# Side-chain swaps in an antibody Fv modelled against TusB

Target, protein TusB: MTAIQTLHILNKSPDHPRATRCLEMVAEEDCLLLIGGGVLLLATDNLPGISRVFALTQDLDARGLANLAGNVSAVDYAEMVSLSVQAQRVISW

Starting Fv, numbered sequentially along each chain: VH: QVQLVQSGAEVKKPGASVKVSCKAFGYTNTFDHIHWVRQAPGQGLEWVGWIDMMADKTNYAQKFQGRVTMTRDTSISTAYMELSRLRSDDTAVYYCARQKPSHGQLDIWGQGTMVTVSS VL: DIQMTQSPSSVSASVGDRVTIACRASESVGKYLNWYQQRPGKAPQLLIYAASKLFSGVPSRFSGSGSGTDFTLTINSLQPEDFATYYCQQNRGVRLTFGGGTKLEIK

The two are predicted to dock like this:
Amino acid sequence: MTAIQTLHILNKSPDHPRATRCLEMVAEEDCLLLIGGGVLLLATDNLPGISRVFALTQDLDARGLANLAGNVSAVDYAEMVSLSVQAQRVISW
Amino acid sequence: QVQLVQSGAEVKKPGASVKVSCKAFGYTNTFDHIHWVRQAPGQGLEWVGWIDMMADKTNYAQKFQGRVTMTRDTSISTAYMELSRLRSDDTAVYYCARQKPSHGQLDIWGQGTMVTVSS
Amino acid sequence: DIQMTQSPSSVSASVGDRVTIACRASESVGKYLNWYQQRPGKAPQLLIYAASKLFSGVPSRFSGSGSGTDFTLTINSLQPEDFATYYCQQNRGVRLTFGGGTKLEIK
Repeated sequence: MTAIQTLHILNKSPDHPRATRCLEMVAEEDCLLLIGGGVLLLATDNLPGISRVFALTQDLDARGLANLAGNVSAVDYAEMVSLSVQAQRVISW
Repeated sequence: QVQLVQSGAEVKKPGASVKVSCKAFGYTNTFDHIHWVRQAPGQGLEWVGWIDMMADKTNYAQKFQGRVTMTRDTSISTAYMELSRLRSDDTAVYYCARQKPSHGQLDIWGQGTMVTVSS
Repeated sequence: DIQMTQSPSSVSASVGDRVTIACRASESVGKYLNWYQQRPGKAPQLLIYAASKLFSGVPSRFSGSGSGTDFTLTINSLQPEDFATYYCQQNRGVRLTFGGGTKLEIK
């Protein structure tokens, strides 16, 4: 079983400088969790091609984005906590 | 080195169920989505659904809702697809495939499992 | 669900020819479009991902282009081993869908 090296949590919209920086830093063995305005990344072509991507269900529903999450796992708050516990490192953006 | 190995061919009667396994070798697939894709003889590829190997998350094609169940056993790196109430038009080769994140690319495929449904 | 339409359904070509296969989505998929090759009796194999990126080990004679709804796969200088069926696949929507396939036959 491969542990999560870094869990990147992104709550910034795609046009925010920190979102751009986050996407530059995601490595192949990392995971990306989209929360808040970060879920708007699903409306773009900019998802990373090399890491696992998750999105908070509440934030997808609030923005009508559940239909754009074909290769992204929607997670609730308890699952978000579980991901954070499993990761070697967590970076909030 | 990294591969997906599926269970052997099955012959079933209409109304029965079939459960196909897909075991990962050369890596642990705990964080993968495992997709199931079928292909009837002489036909194209048809997506059945995926399972998130980490959690109880599945996503099924509308056509298979209510007849398919995907499960996993992470301790042996194995995914399962069970299709119930079989009918003759379920005759197909069933493939499992690993999804890389983003763009839904299926980069490693199992060898396929032939399921034949005949009366 | 997003429907994927491939054309042509089959094509005959000679070794050395340039072949182009089209794929059209019923609504925009951005660059969430992948191409697969399936040789007879074998599982599909990934060729192109993100519309235009060559998967590791795929010969450079293969290329992909397009975004949104219209995509092409191009094979430059067709080789005997390229005899296969080619599928496009989207993963922009909630559910993945494949195109109907294009069977490439070598004359």

All structures and all statements about binding here come from computation, and none from experiment.

## 1. Heavy Lys57Trp

The heavy Lys57Trp swap gives a predicted loss against the starting design, which remains the parent. In CDR-H2, Lys57 forms a salt bridge with target Glu79 and hydrogen-bonds to the backbone of target Ala74. Tryptophan cannot supply the positive charge, a likely cost, although the variant is too uncertainly placed to assign new contacts.

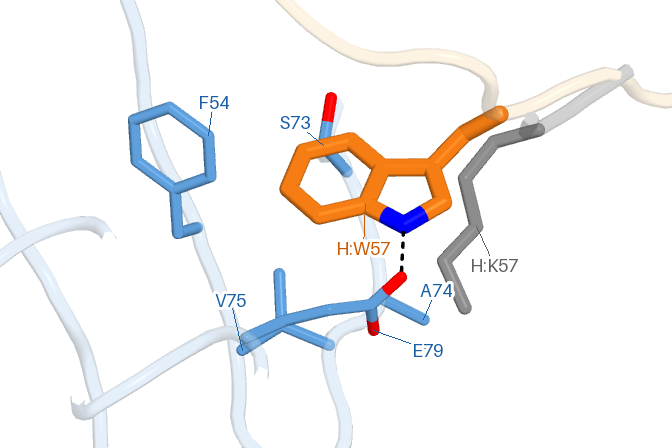
Heavy Lys57Trp near target Ala74 and Glu79, with the old side chain gray, the new one orange and target residues blue. Dashes in these pictures mark polar contacts in a single prediction; the text goes by what most predictions agree on, which may be fewer bonds.

## 2. Heavy Thr30Tyr and Lys57Tyr

Pairing heavy Thr30Tyr with Lys57Tyr brings a large predicted loss, and the parent stays. Thr30, in CDR-H1, only grazes target Met1, whereas replacing Lys57 again removes the charge that pairs with target Glu79. Neither tyrosine can be positioned reliably, and the loss cannot be divided between them.

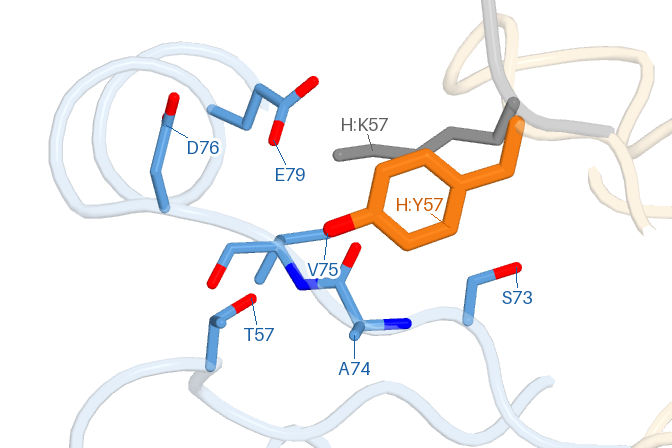
Heavy Lys57Tyr, overlaid on the parent's pose, near target Ala74, Asp76 and Glu79.

## 3. Light Arg92Phe and Val94Thr

A predicted loss follows light Arg92Phe and Val94Thr in CDR-L3, so neither is kept. In the parent, Arg92 hydrogen-bonds to the backbone of the helical target residues Leu42 and Ala43, while Val94 rests against target Asn67 and shares a main-chain hydrogen bond with it. Phenylalanine lacks arginine's donor groups, which may matter, but the swaps are not separated and the variant's geometry is uncertain.

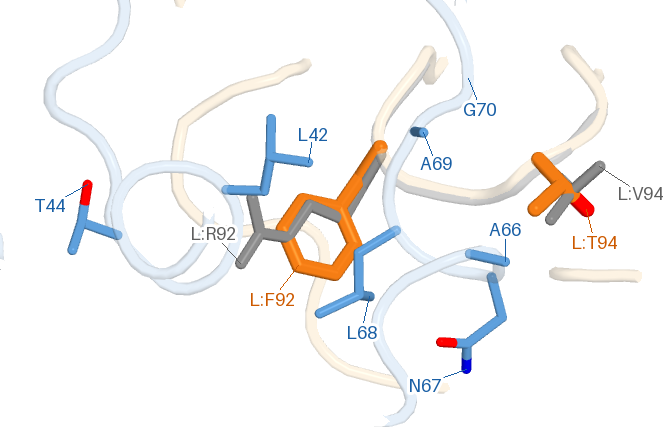
Light Arg92Phe and Val94Thr, overlaid on the parent's pose, near target Leu42, Asn67 and Leu68.

## 4. Heavy Lys57Met and light Arg92Ile

Together, heavy Lys57Met and light Arg92Ile produce a large predicted loss and are discarded. Both put a hydrophobic side chain in place of a charged hydrogen-bond donor. No dependable arrangement emerges, but a plausible cause is that polar contacts disappear in two regions at once: target Ala74 and Glu79, and target Leu42 and Ala43.

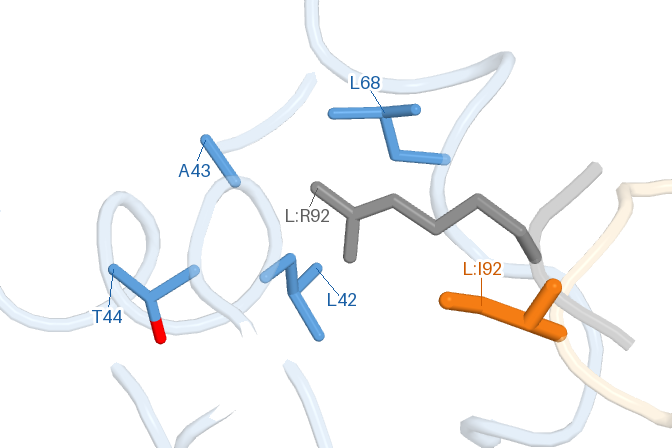
Light Arg92Ile beside target Leu42, Ala43, Thr44 and Leu68.

## 5. Heavy Lys57Phe

On its own, heavy Lys57Phe is a predicted loss, leaving the parent unchanged. The ring's contacts cannot be assigned with confidence, but it has no group to reproduce lysine's bonds to target Ala74 and Glu79. Taken with the tryptophan result, this suggests that aromatic bulk is a poor substitute for a charged donor here.

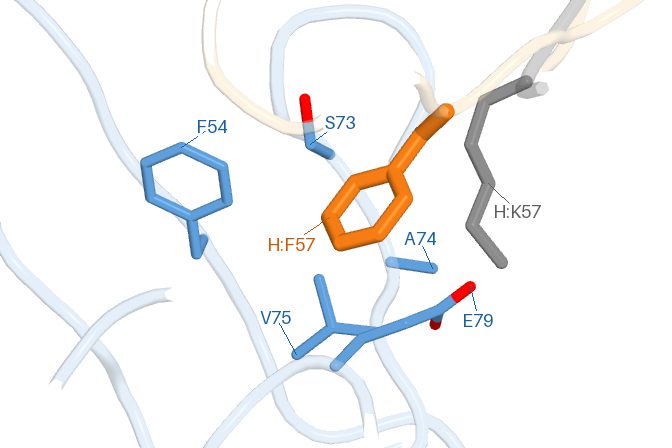
Heavy Lys57Phe near target Phe54, Ala74 and Glu79.

## 6. Heavy Ser102Gly

Heavy Ser102Gly leaves predicted binding about the same, and the parent is retained. This CDR-H3 serine lies against target Leu47, whereas glycine only brushes target Pro48, Gly49 and Ser51. Neighbouring heavy His103 settles against target Gly49, perhaps offsetting the packing that is given up.

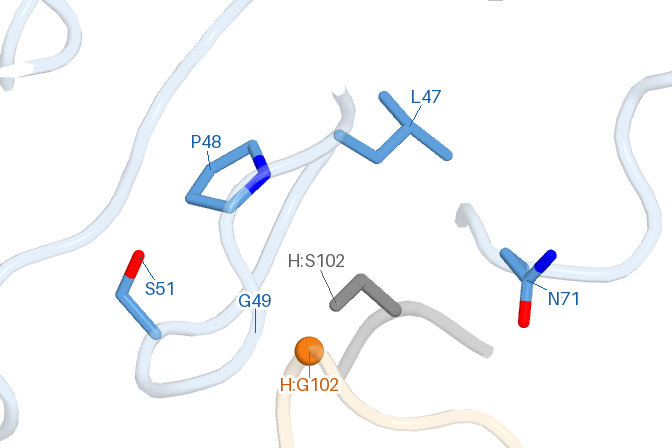
Heavy Ser102Gly beside target Leu47, Pro48, Gly49 and Ser51.

## 7. Heavy His103Thr

Essentially no predicted change accompanies heavy His103Thr, which is not adopted. The histidine makes only glancing contact with target Asp45 and Asn71, and threonine is similarly loose against target Pro48, Gly49, Ile50 and Asn71. Neither side chain appears to contribute much in this parent.

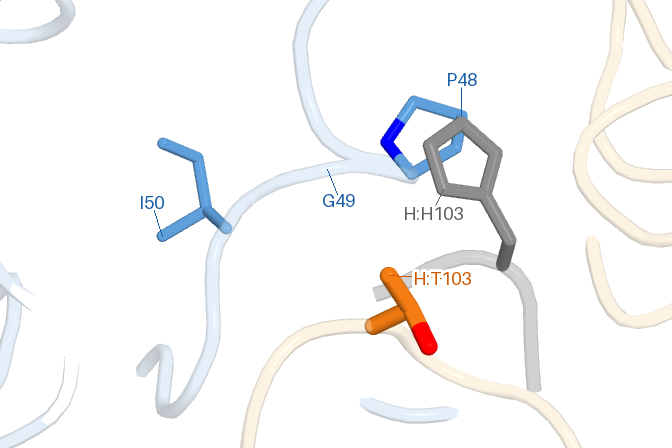
Heavy His103Thr near target Pro48, Gly49 and Ile50, with the parent overlaid on the variant's pose.

## 8. Heavy Lys57Arg and Pro101Gly

Heavy Lys57Arg with Pro101Gly yields a predicted gain, and this variant becomes the parent. Arginine preserves the salt bridge to target Glu79 and the hydrogen bond to the target Ala74 backbone. Glycine gives up proline's packing against target Ile50 and Ser51, but heavy Ser102 and Gln105 now hydrogen-bond to the backbone of target Gly49. Target Arg52 gains a salt bridge with heavy Asp32 and loses its hydrogen bond with heavy His33. A more flexible CDR-H3 may follow the target loop more closely, though neither swap is tested alone.

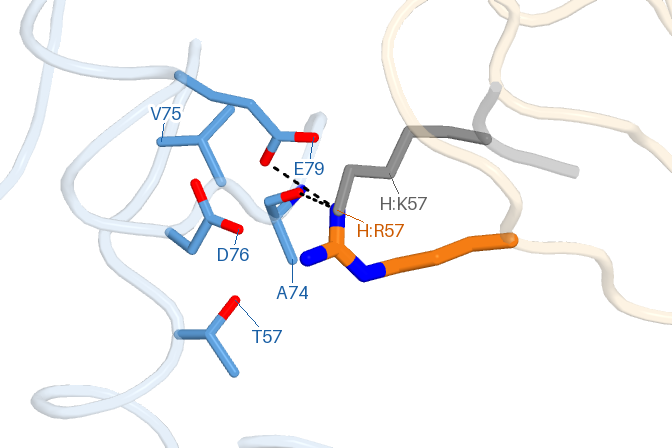
Heavy Lys57Arg near target Ala74, Asp76 and Glu79.

## 9. Heavy Phe31Gly and Arg57Tyr

The combination of heavy Phe31Gly and Arg57Tyr registers a predicted loss and is dropped. Glycine removes the CDR-H1 ring that sits against target Phe54, Leu83 and Gln86, and this position's backbone hydrogen bond moves from target Arg52 to Ser73. Tyrosine contacts target Thr57 and Ala74 but lacks arginine's salt bridge and hydrogen bond. The missing packing, the missing charge or both could be responsible.

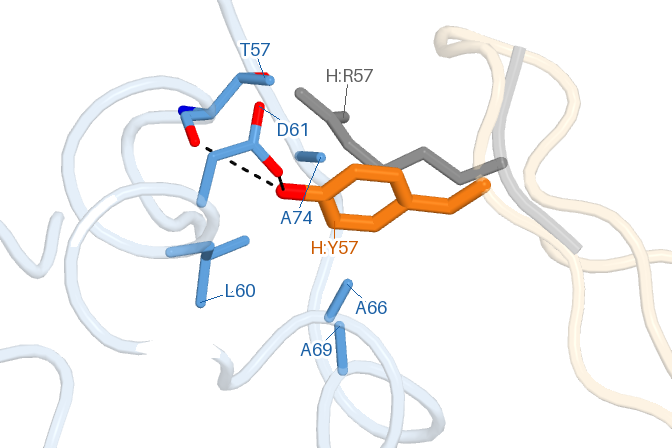
Heavy Arg57Tyr near target Thr57 and Ala74, with the parent overlaid on the variant's pose.

## 10. Heavy Asp32Tyr and Ser102Gly

A predicted gain comes from heavy Asp32Tyr with Ser102Gly, and both pass into the parent. Tyr32 trades a salt bridge with target Arg52 for packing against it, a common arrangement for an aromatic ring and arginine. Gly102 loses serine's contacts with target Leu47, Gly49 and Val53 but has a main-chain hydrogen bond with target Pro48. Heavy His33 gains hydrogen bonds to target Arg52 and the Val72 backbone. The neutral result of Ser102Gly in trial 6 hints at a role for the tyrosine, but that parent differs, so the credit remains with the pair.

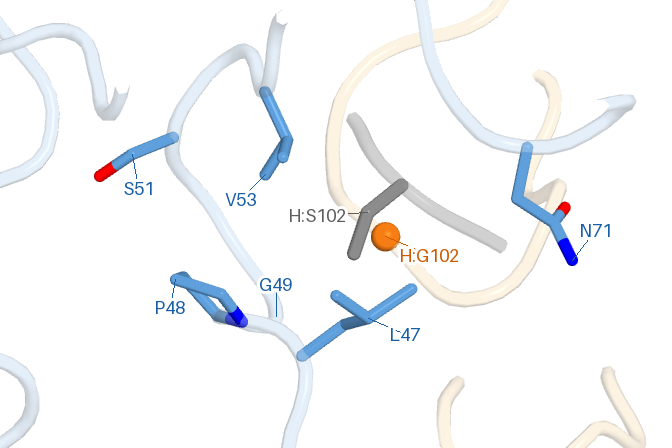
Heavy Ser102Gly among target Leu47, Pro48, Gly49 and Val53.

## 11. Light Tyr32Thr

Light Tyr32Thr results in a predicted loss, so the tyrosine stays. From CDR-L1, it hydrogen-bonds to the backbone of target Thr44 and lies across target Asp45, Leu47 and Asn71. Threonine seems too short to span these loop residues, merely skimming Asp45 and Asn71. Heavy His103 also loses its bond to the target Asp45 backbone, and a new salt bridge from light Arg92 to that aspartate apparently does not compensate.

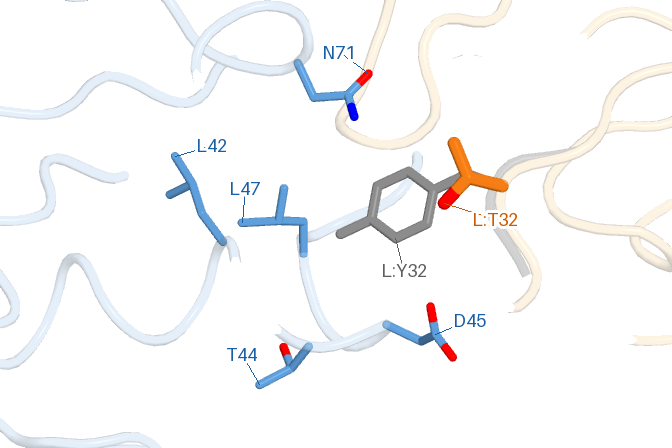
Light Tyr32Thr near target Thr44, Asp45, Leu47 and Asn71.

## 12. Heavy Lys100Asn

With heavy Lys100Asn, the outcome is a predicted loss and the parent stands. Lysine forms a salt bridge with target Glu28 and leans on target Ile50, while the shorter, neutral asparagine makes only faint contacts. Hydrogen bonds from heavy Phe31 and His33 to target Arg52 also vanish. Reach and charge may both count here, along with effects on the neighbouring CDR-H1.

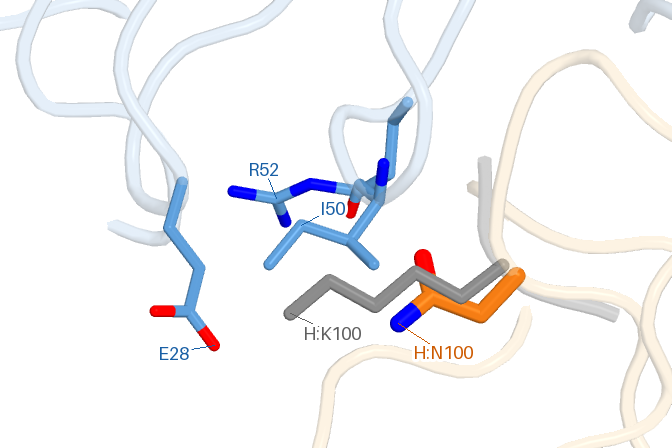
Heavy Lys100Asn near target Glu28, Ile50 and Arg52.

## 13. Heavy Met54Phe

Heavy Met54Phe delivers a large predicted gain and joins the parent. Both side chains reach from CDR-H2 to the same patch, formed by target Phe54 and Val75 on strands and target Glu79 and Leu83 on a helix. Since the partners are unchanged, the broad, rigid ring probably fills this mostly hydrophobic surface better than flexible methionine. Heavy Arg57 also adds a salt bridge to target Asp76, and heavy Phe31 replaces heavy Tyr32 in packing against target Arg52, while contacts with target Gln86 and Val72 lapse.

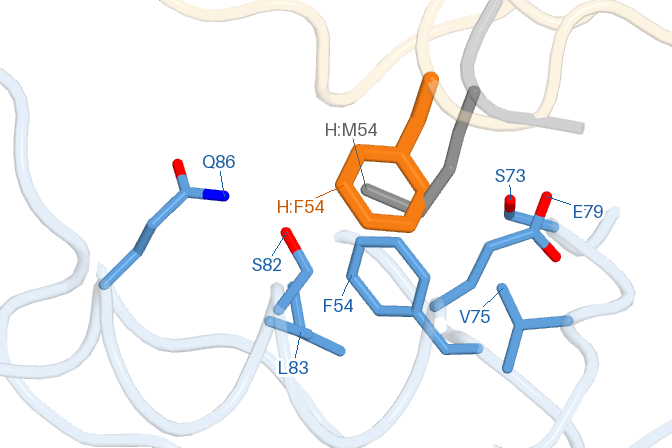
Heavy Met54Phe beside target Phe54, Val75, Glu79 and Leu83.

## 14. Heavy Phe31Leu and Gly101Arg

Introducing heavy Phe31Leu and Gly101Arg causes a large predicted loss, and neither is carried forward. Leucine contacts target Ala3, Ile4 and Arg52 but lacks the ring's packing with target Phe54 and Leu83. Arginine presses against target Ile50, which glycine hardly touches, and hydrogen bonds from heavy His103 and light Lys31 to target Asp45 disappear. Thinner hydrophobic coverage and a disturbed CDR-H3 are both possible causes.

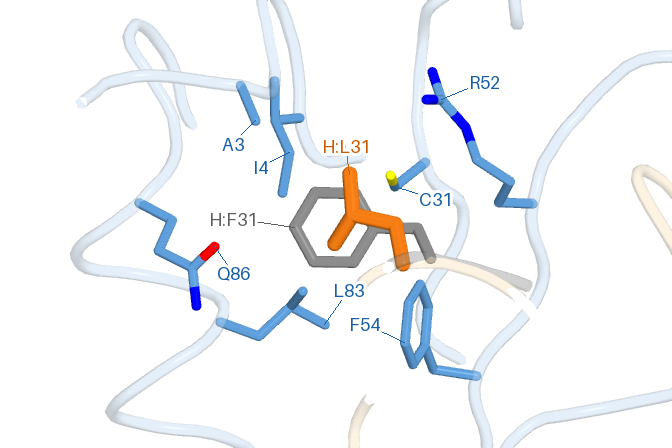
Heavy Phe31Leu near target Ile4, Arg52, Phe54 and Leu83.

## 15. Heavy Trp50Phe and Gly102Ile

Heavy Trp50Phe plus Gly102Ile amounts to a predicted loss, leaving the parent in place. Locally, both add packing: phenylalanine against target Gly70, and isoleucine against target Leu47 and Val53. However, the main-chain bond to target Pro48 is gone, and heavy Phe31 loses its hydrogen bond to target Arg52 and its packing with target Phe54 and Leu83. These losses may outweigh the new contacts, although neither swap can be singled out.

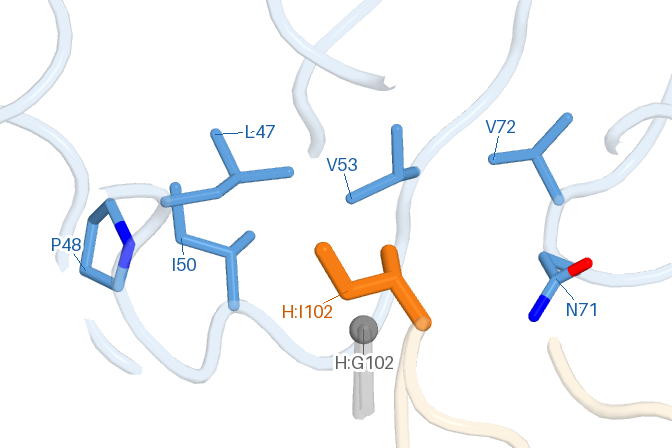
Heavy Gly102Ile among target Leu47, Pro48, Val53 and Asn71.

## 16. Light Asn91Phe

Predicted binding is roughly unchanged by light Asn91Phe, and the parent keeps asparagine. Both residues lie against target Asn71 and hydrogen-bond to it through their own backbone. Phenylalanine forfeits the side-chain hydrogen bond but adds packing with target Gly70, which looks like an even exchange.

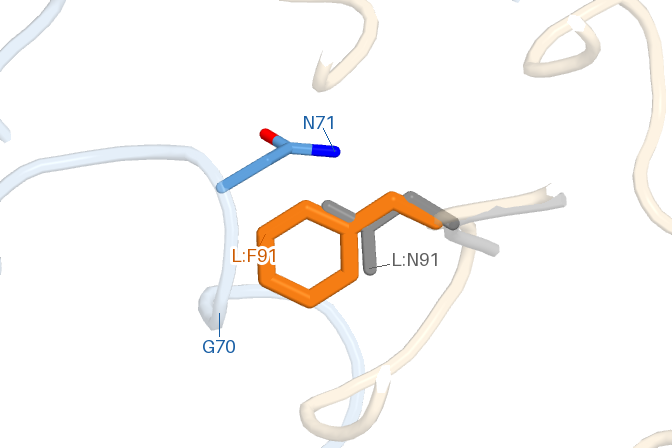
Light Asn91Phe beside target Gly70 and Asn71.

## 17. Heavy Gln99Ser and Lys100Ala

A large predicted loss attends heavy Gln99Ser with Lys100Ala, and the pair is set aside. Gln99 rests on target Asn71 and hydrogen-bonds to its backbone, whereas serine makes no lasting contact. Lys100, which in this parent lies along target Arg52, gives way to an alanine that scarcely reaches it. Heavy Phe31 and His33 also release target Arg52. Shortening both side chains probably removes support for the surrounding interface as well as direct contacts.

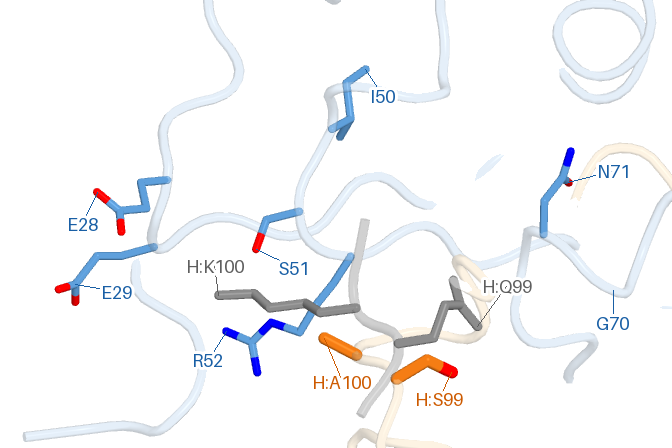
Heavy Gln99Ser and Lys100Ala near target Ser51, Arg52 and Asn71.

## 18. Heavy Gln99Asn and Gly102Tyr

Heavy Gln99Asn and Gly102Tyr lead to a predicted loss, and the parent is kept. Asparagine, one methylene shorter than glutamine, loses the hydrogen bond to the target Asn71 backbone. Tyrosine nestles against target Leu42, Leu47 and Val72 and bonds to the Leu42 backbone. Meanwhile heavy His103 loses its hold on target Asp45 and Leu47, and light Lys31 its bond to Asp45. The ring may displace useful neighbours, but its effect cannot be separated from that of the shorter amide.

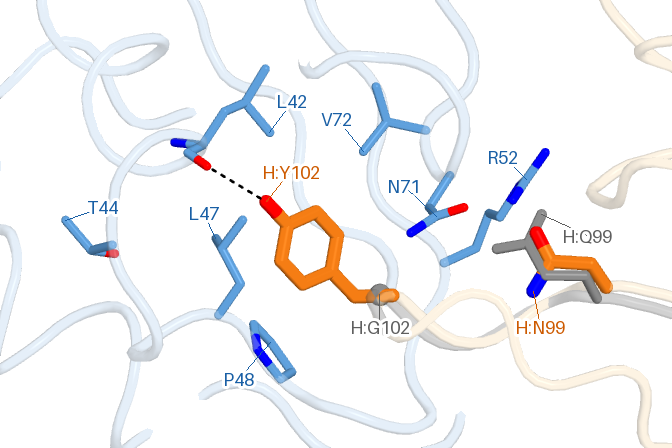
Heavy Gln99Asn and Gly102Tyr near target Leu42, Leu47, Asn71 and Val72.

## The resulting design and what the predictions favor

The best design overall is the variant from trial 13, a large predicted gain over the start with a confidently modelled interface. It carries heavy Asp32Tyr, Met54Phe, Lys57Arg, Pro101Gly and Ser102Gly, and its light chain is unchanged.

Final Fv: VH: QVQLVQSGAEVKKPGASVKVSCKAFGYTNTFYHIHWVRQAPGQGLEWVGWIDMFADRTNYAQKFQGRVTMTRDTSISTAYMELSRLRSDDTAVYYCARQKGGHGQLDIWGQGTMVTVSS VL: DIQMTQSPSSVSASVGDRVTIACRASESVGKYLNWYQQRPGKAPQLLIYAASKLFSGVPSRFSGSGSGTDFTLTINSLQPEDFATYYCQQNRGVRLTFGGGTKLEIK

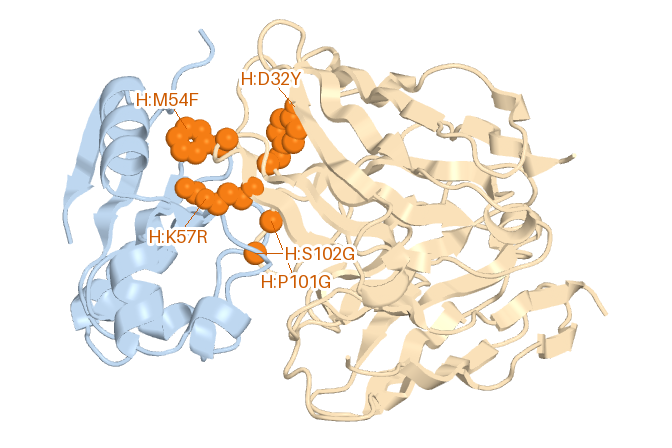
The whole final complex, with TusB pale blue, the Fv pale orange and side chains that differ from the start as orange spheres.

The predictions favor aromatic rings on the hydrophobic patch around target Phe54 and Leu83. Phenylalanine at heavy 54 has the clearest support, from a single swap, while the case for phenylalanine at heavy 31 rests on paired swaps. Beside this patch, heavy 57 is best served by a positively charged donor, with arginine reaching target Asp76, Glu79 and the Ala74 backbone.

Along the target loops, the models prefer side chains long enough to reach their partners: heavy Gln99 for target Asn71, heavy Lys100 for target Glu28 or Arg52, light Tyr32 for target Thr44 and Leu47, and probably light Arg92 for nearby target Leu42. Glycines at heavy 101 and 102 appear to suit close backbone contact with target Pro48 and Gly49, though each enters as part of a pair. Light 91 and heavy 103 each tolerate the one swap tried.

The predictions argue against uncharged residues at heavy 57, shorter side chains at heavy 99, heavy 100 or light 32, and, less certainly, bulk at heavy 101 and 102, where added packing coincides with the loss of established contacts elsewhere.